Reading an antibody interface with GroES

The starting design is an antibody Fv whose heavy and light chains both rest against the co-chaperonin GroES of Streptococcus anginosus.

Target: MLKPLGDRVVLKVEEKEQKVGGFVIAGAGQDATKTAKVVAAGDGIRTLNGELVAPSVKAGDTVLVESHAGIEVKDGEEKYLVVNEANILAIVE

Starting design: VH: EVQLVESGGGLVQPGGSLRLSCAASGFTYSSLSIHWVRQAPGKGLEWVASINTVIDRTYYADSVKGRFTISADTSKNTAYLQMNSLRAEDTAVYYCARRKRGEGLAYWGQGTLVTVSS VL: DIQMTQSPSSLSASVGDRVTITCRASQSIHNFLAWYQQKPGKAPKLLIYSASSLASGVPSRFSGSRSGTDFTLTISSLQPEDFATYYCQQDDSYPYTFGQGTKVEIK

The two are predicted to dock like this:
């Protein structure tokens, strides 16, 4: 079980759009962003005043992330992407 | 407070069409992400279709692909399910549902009954 | 498609009993498993998301766990209001799929 530190976020990248009759939905392989689900988020970063500032995302969120951001990590047969919060562009649901 | 209200259900003959609406209120966001889940009488839950207007994506169960079309009008905060070529096995209560941020489907409407029968 | 196999299909228990319902995924769904409660004539209610996280407003007697592709919903001390049908659902990959349901009856 991956436990992210600081402002790091563990993601599961979503598969591209569902194929229809053997067609891949246009644009999926060339997008600057990809969609992922948040598996876990770190506790955050402490400010100079000692305040803990948590990441803006939490487990269960679906997010847009920069396509080439982060590091792929395996845990058993499961693949994850570990990013910093800054690489997460938006919450989409 | 978040509310979802389905409408448009009714009795229709096989081969007919209906359009369901899911009116959402109590959201402060401009985006609309809605999931349709149906339940045949006395049976379990079946996911039908989903739309996410932020990423402009739609998804369909194989049982409805090519016959149903999900759409949304974000200015009216309303999602639609256009159901064509209806079959008896499409008879169900149709729920619209939405995720609470970070959770599964936390918000559900009351359901609207669709009956497909001669 | 990911098949969700739920067991048992029904059970009877007394108030105060510990109740366990299991759900097995046909392939890895990571931790993206939700549990829903449904009472007759009502919409489903979210209990657990992400395998083990308690949804807002849900009593702490409900808990969820994961072991590989096996998922468990536990009610630590069954209450009269817990008489319902329970469904698991994977939301890892489309098409999203539900288990067939488990009806919990109070003796």
């Amino acid at each position: 079980m991956l436990k992210p530190l600081g402002d790091r976020v563990v993601l599961k990248v979503e598969e591209k759009e569902q194929k229809v009759g053997g067609f891949v939905i246009a644009g999926a392989g060339q997008d600057a962003t990809k969609t992922a689900k948040v598996v876990a988020a770190g506790d955050g970063i402490r400010t100079l005043n000692g305040e803990l500032v948590a990441p803006s995302v939490k487990a269960g969120d679906t997010v847009l992330v920069e396509s080439h951001a982060g590091i792929e990590v395996k845990d058993g047969e499961e693949k994850y992407l570990v990013v910093n919060e800054a690489n997460i562009l938006a919450i989409v649901e | 407070e978040v509310q979802l209200v389905e409408s448009g259900g009714g009795l229709v003959q096989p081969g007919g069409s209906l359009r369901l609406s899911c009116a959402a209120s109590g959201f402060t966001y401009s985006s609309l992400s809605i999931h349709w889940v149906r339940q045949a009488p006395g049976k379990g839950l079946e996911w039908v279709a989903s739309i996410n207007t932020v990423i402009d994506r739609t998804y369909y169960a194989d049982s409805v692909k090519g016959r149903f079309t999900i759409s949304a009008d974000t200015s009216k905060n309303t999602a639609y399910l256009q159901m064509n070529s209806l079959r008896a096995e499409d008879t169900a209560v149709y729920y619209c549902a939405r995720r609470k941020r970070g959770e599964g489907l936390a918000y559900w409407g009351q359901g609207t009954l669709v009956t497909v029968s001669s | 498609d990911i098949q969700m196999t739920q067991s048992p299909s029904s059970l009877s228990a007394s108030v105060g009993d510990r109740v366990t319902i299991t759900c097995r995924a046909s392939q890895s769904i990571h931790n993206f498993l939700a549990w829903y409660q449904q009472k007759p004539g009502k919409a489903p209610k979210l209990l657990i998301y992400s395998a083990s996280s308690l949804a807002s407003g849900v009593p702490s007697r409900f808990s969820g766990s994961r072991s590989g592709t096996d998922f468990t919903l536990t009610i630590s001390s069954l209450q009269p209001e817990d008489f319902a049908t329970y469904y698991c659902q994977q939301d890892d990959s489309y098409p999203y799929t539900f288990g067939q349901g488990t009806k919990v009856e109070i003796k």

Every structure and binding verdict here comes from computation, and none from measurement. Numbering is sequential along each chain. Binder residues are marked heavy or light, and all other numbered residues are the target's.

Heavy Arg99 and heavy Arg101 form salt bridges with Glu93 and Asp61, while heavy Val54 and heavy Ile55 lie against Val92. Light Asp91 and light Asp92 pair with Lys37 and Lys12, and light Phe32 covers Lys12 and the strand from Lys37 to Val39. Each step mutates the incumbent, the best design so far, and is judged against it.

Q: Is complex formation predicted to be favoured or disfavoured by lysine in place of heavy Leu32?

A: Neither, and the incumbent stays. The leucine has no steady contact, and the lysine only grazes Val92 and Glu93. A few contacts disappear elsewhere, including the hydrogen bond from heavy His35 to Glu93, at no evident cost.

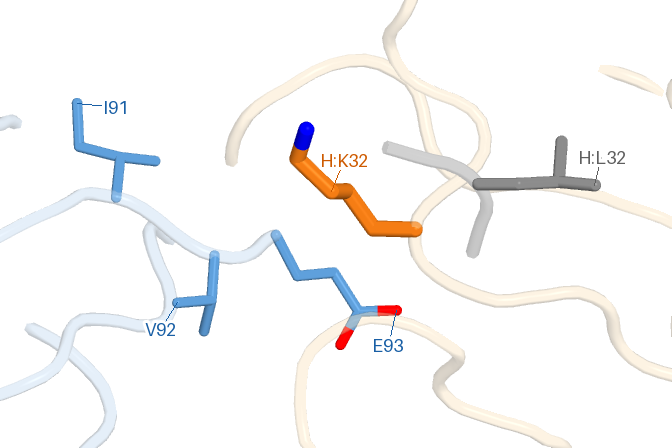
Lysine in place of heavy Leu32 near Val92 and Glu93, with the old side chain gray, the new one orange and target residues blue. The close-ups each come from a single predicted structure, whose polar contacts are dashed; some don't hold up in repeat predictions, and the text doesn't count them.

Q: Are aspartate in place of light Ser28 and histidine in place of light Phe32 likely to harm predicted binding?

A: Yes, severely, and no reliable pose emerges. The serine hydrogen-bonds to Glu78, which might repel an aspartate. Histidine also offers the strand around Val39 a more polar ring. Either could be responsible.

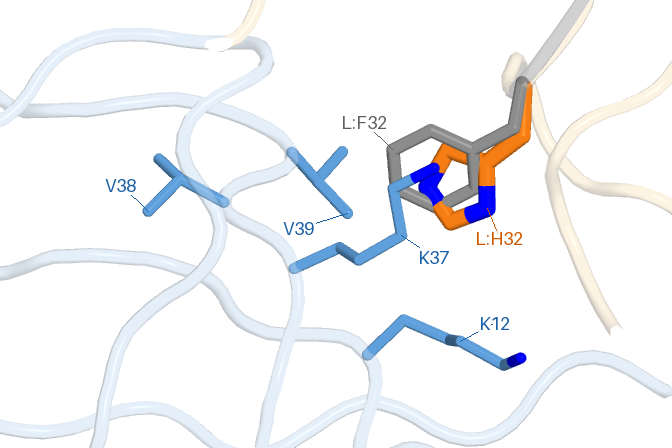
Histidine in place of light Phe32, overlaid on the earlier pose near Lys12, Lys37 and Val39.

Q: How do aspartate in place of light Phe32 and glutamate in place of light Asp91 alter modelled recognition?

A: It worsens greatly, leaving no trustworthy placement. One mutation puts a charge where a ring covers valines, and the other lengthens the salt-bridge partner of Lys37. This step cannot separate their effects.

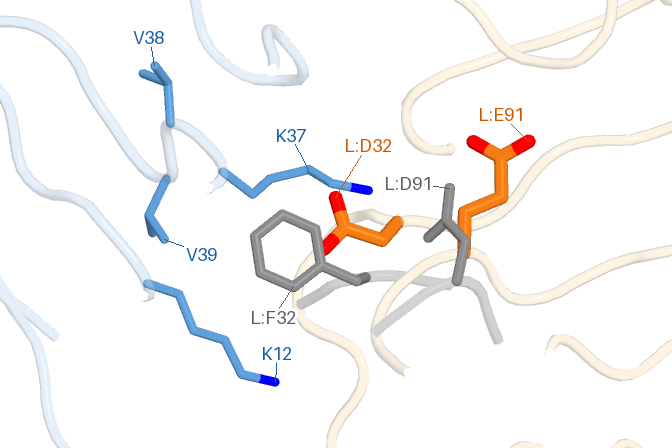
Aspartate in place of light Phe32 and glutamate in place of light Asp91, near Lys37 and Val39.

Q: Quick check on arginine in place of heavy Asn52, histidine in place of heavy Arg99, leucine in place of light Asp92 and phenylalanine in place of light Tyr94: predicted gain, loss or wash?

A: Gain, and this becomes the incumbent, in a shifted pose. Where asparagine bonded to the Val92 backbone, heavy Arg52 forms salt bridges with Glu14 and Glu93. Heavy His99 gives up a salt bridge to Glu93 but also removes a positive charge beside Lys37. Light Leu92 trades a salt bridge for packing against Lys12 and Lys37, and light Phe94 loses a faint contact with Glu93. Better charge placement may help, but the credit belongs to the set.

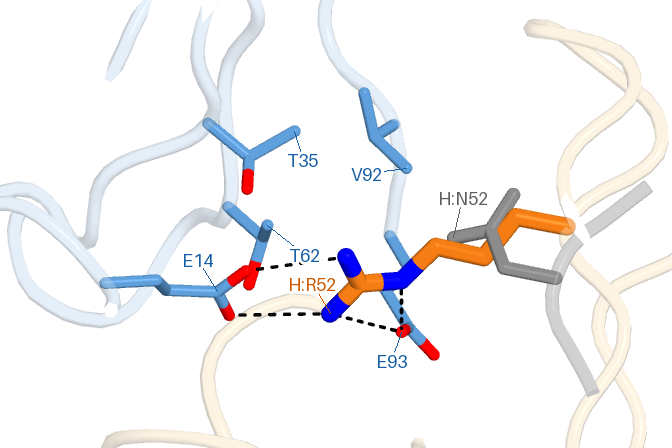
Arginine in place of heavy Asn52, near Glu14, Val92 and Glu93.

Q: With glutamate in place of heavy His35 and tyrosine in place of each of heavy Arg101, light Leu92 and light Phe94, is predicted binding stronger or weaker?

A: Much weaker, with no dependable pose. Tyrosine cannot keep the arginine's salt bridge to Asp61, and glutamate brings like charge to where the histidine bonds to Glu93. Both are plausible causes, though the light mutations may contribute.

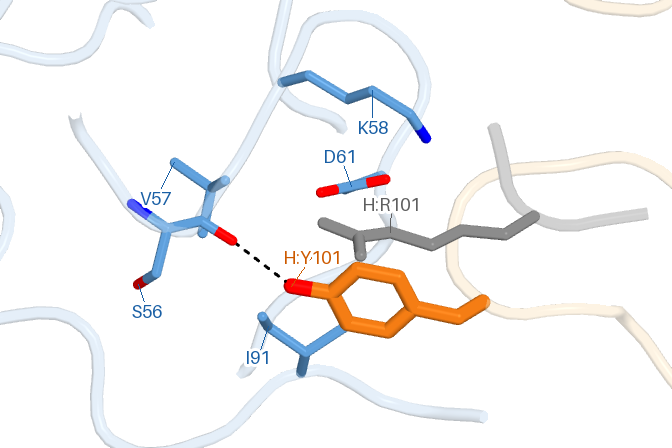
Tyrosine in place of heavy Arg101, near Ser56, Lys58 and Asp61.

Q: Does asparagine in place of light Tyr96 favour or disfavour the modelled complex?

A: Neither, so the incumbent stands. The tyrosine only brushes Glu93 and the asparagine makes no lasting contact, suggesting little is at stake here.

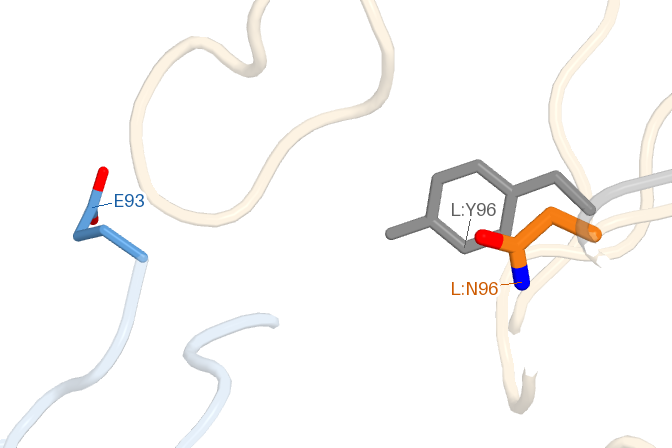
Asparagine in place of light Tyr96, near Glu93.

Q: Is isoleucine in place of both heavy Ser33 and heavy Val54 expected to harm binding?

A: Yes. The serine sits against Glu93, which its replacement hardly reaches, and heavy Ile54 adds no real packing on Val92. The pose shifts, heavy His35 loses its bond to Glu93, and heavy Arg52 approaches the like-charged Lys37. The added bulk may fit poorly.

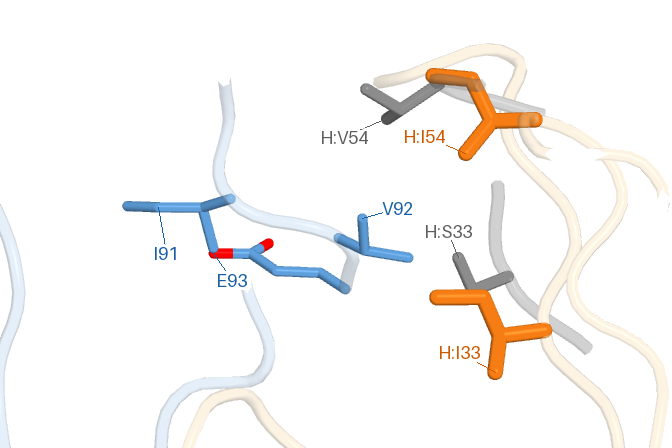
Isoleucine in place of heavy Ser33 and heavy Val54, near Val92 and Glu93.

Q: What do histidine in place of heavy Ser33 and isoleucine in place of heavy Arg52 do to predicted recognition?

A: It worsens sharply. The histidine bonds to the Glu93 backbone, but the isoleucine keeps only the packing on Val92. Losing the salt bridges to Glu14 and Glu93 probably outweighs the new bond.

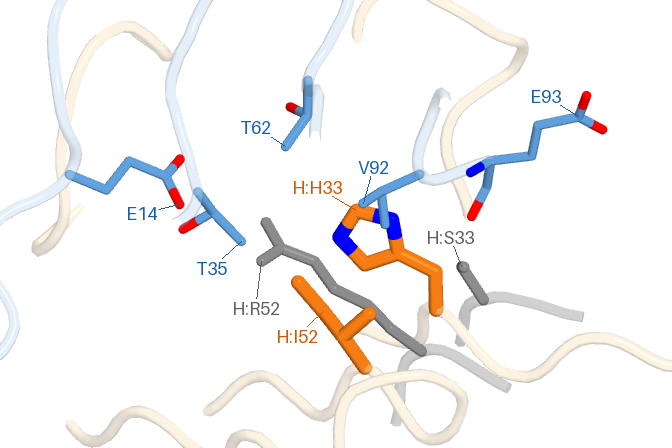
Isoleucine in place of heavy Arg52 and histidine in place of heavy Ser33, near Glu14, Val92 and Glu93.

Q: Take alanine in place of heavy Ser33, asparagine in place of heavy Arg52, proline in place of heavy His99 and aspartate in place of light Leu92: computed gain, loss or wash?

A: A large loss, without a credible pose. The asparagine and aspartate both occur in the starting design, so context seems to matter. Now neither heavy 52 nor heavy 99 offers Glu93 an arginine, and proline may distort its loop.

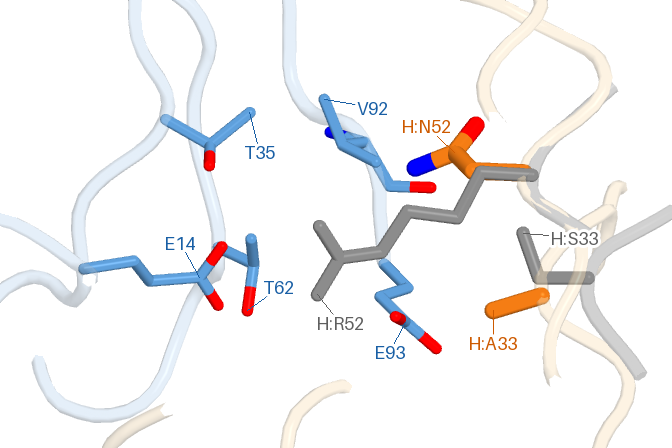
Asparagine in place of heavy Arg52 and alanine in place of heavy Ser33, overlaid on the earlier pose near Glu14 and Glu93.

Q: With only glutamate in place of light Asp91, is predicted binding stronger or weaker?

A: Weaker. The backbone hydrogen bond to Lys37 survives but the salt bridge goes, as do the bonds from light Ser28 and light Arg66 to Glu78. Since the charge is unchanged, the extra methylene seems to misplace the carboxylate.

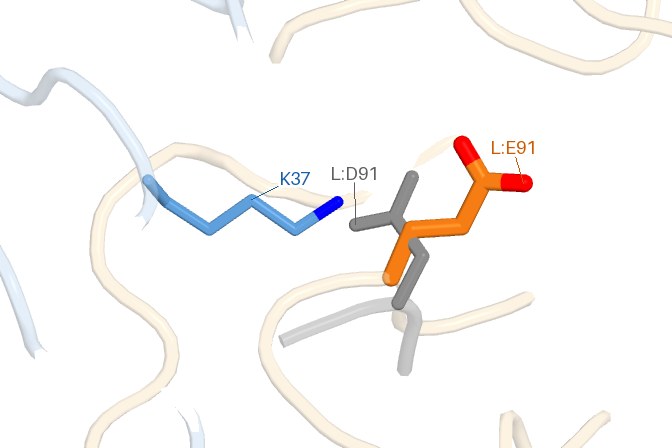
Glutamate in place of light Asp91, near Lys37.

Q: Is the modelled complex favoured or disfavoured by asparagine in place of heavy Val54 and lysine in place of heavy Gly102?

A: Strongly disfavoured, and its arrangement becomes uncertain. The valine skims Ile91 and Val92, and the glycine skims Ala59 to Asp61. Such faint contacts do not explain the result, though glycine may provide needed room or flexibility.

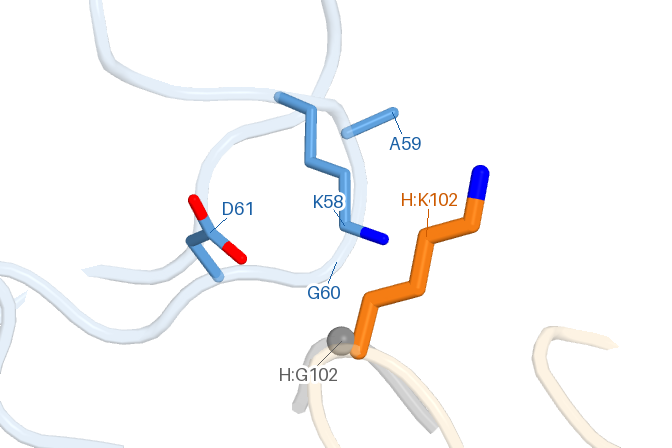
Lysine in place of heavy Gly102, overlaid on the earlier pose near Ala59, Gly60 and Asp61.

Q: Is tryptophan in place of heavy Arg57 likely to harm predicted binding?

A: No, it is likely beneficial, and the variant becomes the incumbent. The arginine hydrogen-bonds to Thr33, whereas the indole spreads across Glu15, Lys16, Asp31 and Lys34. Charged side chains have nonpolar stems, and a broad ring probably exploits them. The pose shifts, bringing heavy Val54 onto Leu64 and moving heavy Arg52 off Val92 and Glu93.

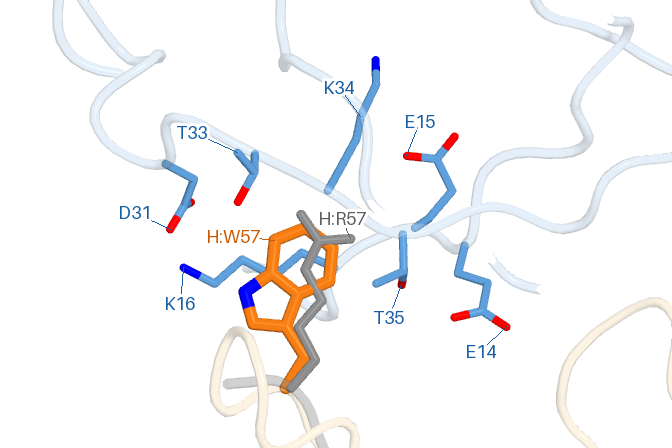
Tryptophan in place of heavy Arg57, with the old binder overlaid on the new pose, near Glu15, Lys16, Asp31 and Lys34.

Q: How do leucine in place of heavy Tyr59 and valine in place of light Phe94 change computed recognition?

A: It deteriorates badly. The tyrosine bonds to the Glu15 backbone and the phenylalanine rests on Glu14, but neither replacement holds a contact. Light 94, previously idle, is engaged in this pose, and the smaller side chains apparently fall short.

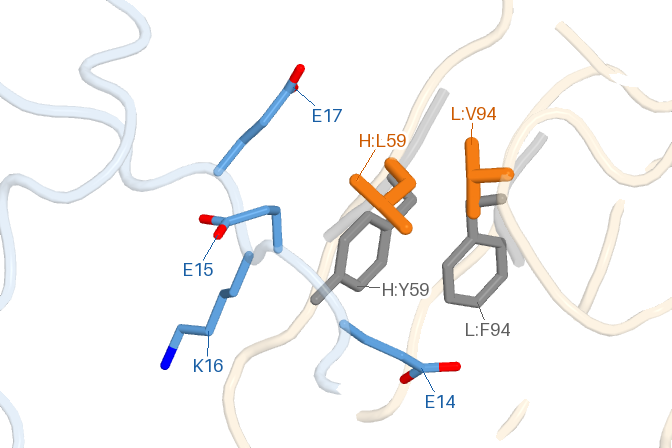
Leucine in place of heavy Tyr59 and valine in place of light Phe94, near Glu14 and Glu15.

Q: Serine in place of heavy Arg52 and histidine in place of light Phe94: predicted gain, loss or wash?

A: A substantial loss. Serine removes the like charge near Lys37 but forfeits the Glu14 salt bridge, and histidine scarcely meets Glu14. Heavy Trp57 also leaves Asp31 and Lys34, so the hold on Glu14 may support the neighbouring packing.

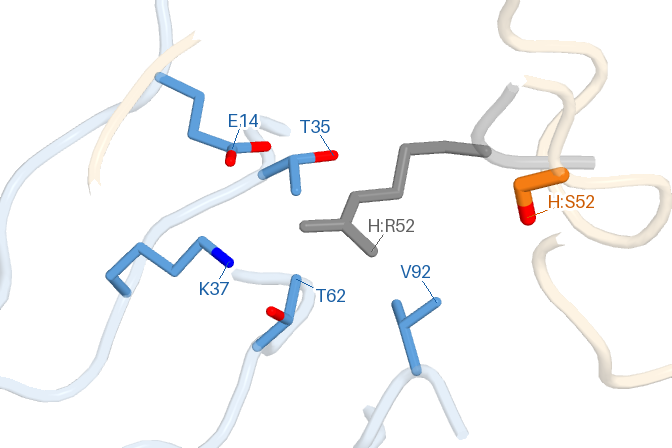
Serine in place of heavy Arg52, near Glu14, Lys37 and Val92.

Q: Is expected binding stronger or weaker with tyrosine in place of heavy Trp57?

A: About equal, and tryptophan stays. Tyrosine keeps the packing on Lys16 and Asp31 and hydrogen-bonds to the latter, perhaps offsetting its lost contact with Glu15 and Lys34.

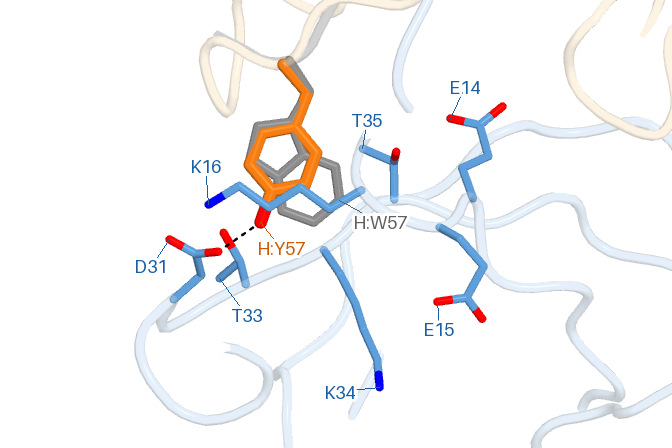
Tyrosine in place of heavy Trp57, near Lys16 and Asp31.

Q: Do phenylalanine in place of heavy Tyr29 and lysine in place of heavy Leu32 favour or disfavour predicted complex formation?

A: They favour it, and both enter the incumbent. Phenylalanine gives up the tyrosine's hydrogen bond and packing with Glu93, while lysine settles against that residue, which the leucine does not steadily touch. Lysine alone was neutral earlier, so the gain may depend on the pairing or the newer pose. The contacts do not settle it.

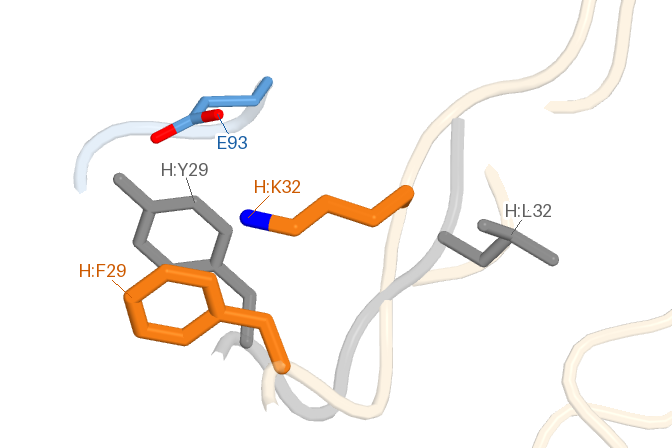
Phenylalanine in place of heavy Tyr29 and lysine in place of heavy Leu32, near Glu93.

Q: Are arginine in place of heavy Lys32, valine in place of both heavy Ser33 and light Phe32, and glutamine in place of light Leu92 expected to harm binding?

A: Yes, greatly. The arginine gains a salt bridge to Glu93, but heavy Arg98 loses its own. Light Val32 no longer reaches Gly60, light Gln92 adds contact with Val39, and heavy Val33 stays marginal. The smaller cover at light 32 is a suspect, though no mutation is isolated.

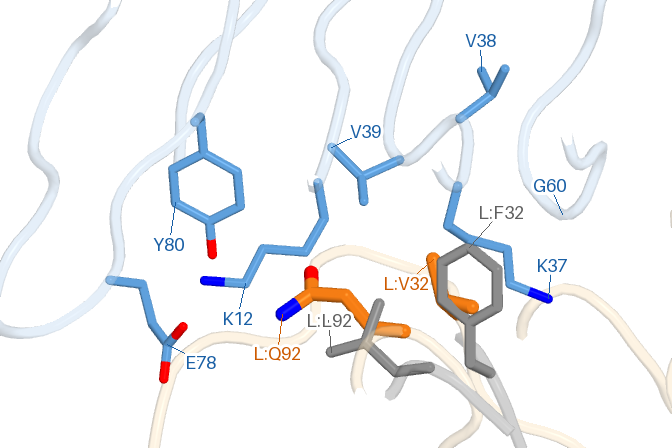
Valine in place of light Phe32 and glutamine in place of light Leu92, near Lys12, Val39 and Gly60.

Q: How is modelled recognition altered by tyrosine in place of heavy Val54, proline in place of heavy Ile55, glycine in place of light Asp91 and isoleucine in place of light Phe94?

A: It worsens drastically, with no convincing pose. Glycine removes the Lys37 salt bridge and isoleucine removes the ring on Glu14. Tyrosine may crowd Leu64 and Val92, while proline may disturb the packing on Lys34 and Thr35.

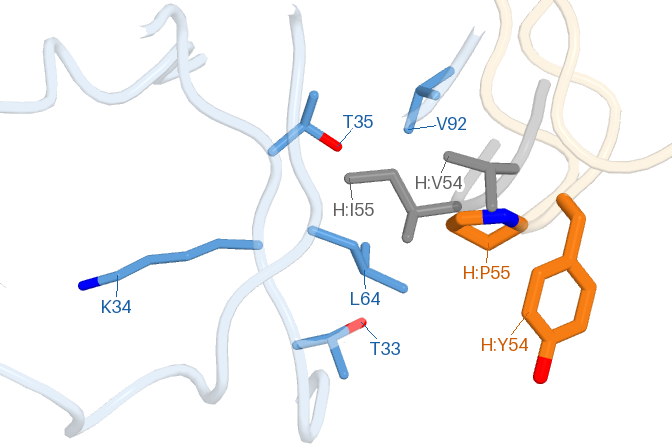
Proline in place of heavy Ile55 and tyrosine in place of heavy Val54, near Lys34, Leu64 and Val92.

The best design carries heavy Phe29, heavy Lys32, heavy Arg52, heavy Trp57, heavy His99, light Leu92 and light Phe94. Its predicted binding is far better than the start's, with a confidently modelled interface.

Final design: VH: EVQLVESGGGLVQPGGSLRLSCAASGFTFSSKSIHWVRQAPGKGLEWVASIRTVIDWTYYADSVKGRFTISADTSKNTAYLQMNSLRAEDTAVYYCARHKRGEGLAYWGQGTLVTVSS VL: DIQMTQSPSSLSASVGDRVTITCRASQSIHNFLAWYQQKPGKAPKLLIYSASSLASGVPSRFSGSRSGTDFTLTISSLQPEDFATYYCQQDLSFPYTFGQGTKVEIK

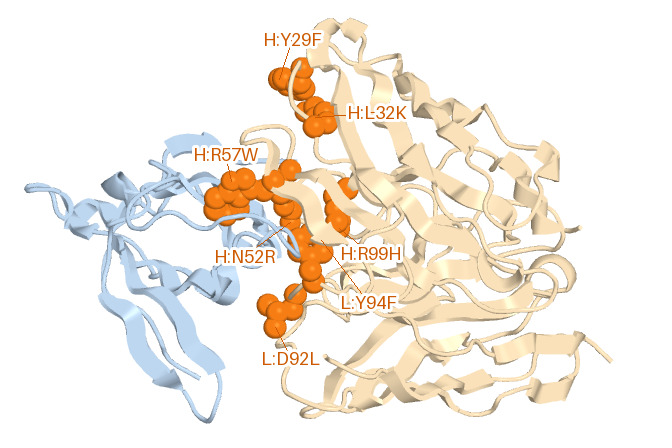
The whole final complex, with the target pale blue, the binder pale orange and side chains that differ from the start as orange spheres.

For this target, the predictions favour broad rings beside well-placed charges. The clearest evidence supports tryptophan or tyrosine at heavy 57, over Lys16 and Asp31, and aspartate at light 91, facing Lys37. Combined mutations and the final contacts also point to arginines at heavy 52, 98 and 101 for Glu14, Glu93 and Asp61. They suggest keeping phenylalanine at light 32 over Val39, phenylalanine at light 94 and tyrosine at heavy 59 along Glu14 to Glu17, and compact hydrophobic residues at heavy 54 and 55. The predictions discourage lengthening light Asp91 and, less directly, replacing those arginines, making those rings smaller or more polar, or adding bulk at heavy 33 and 102.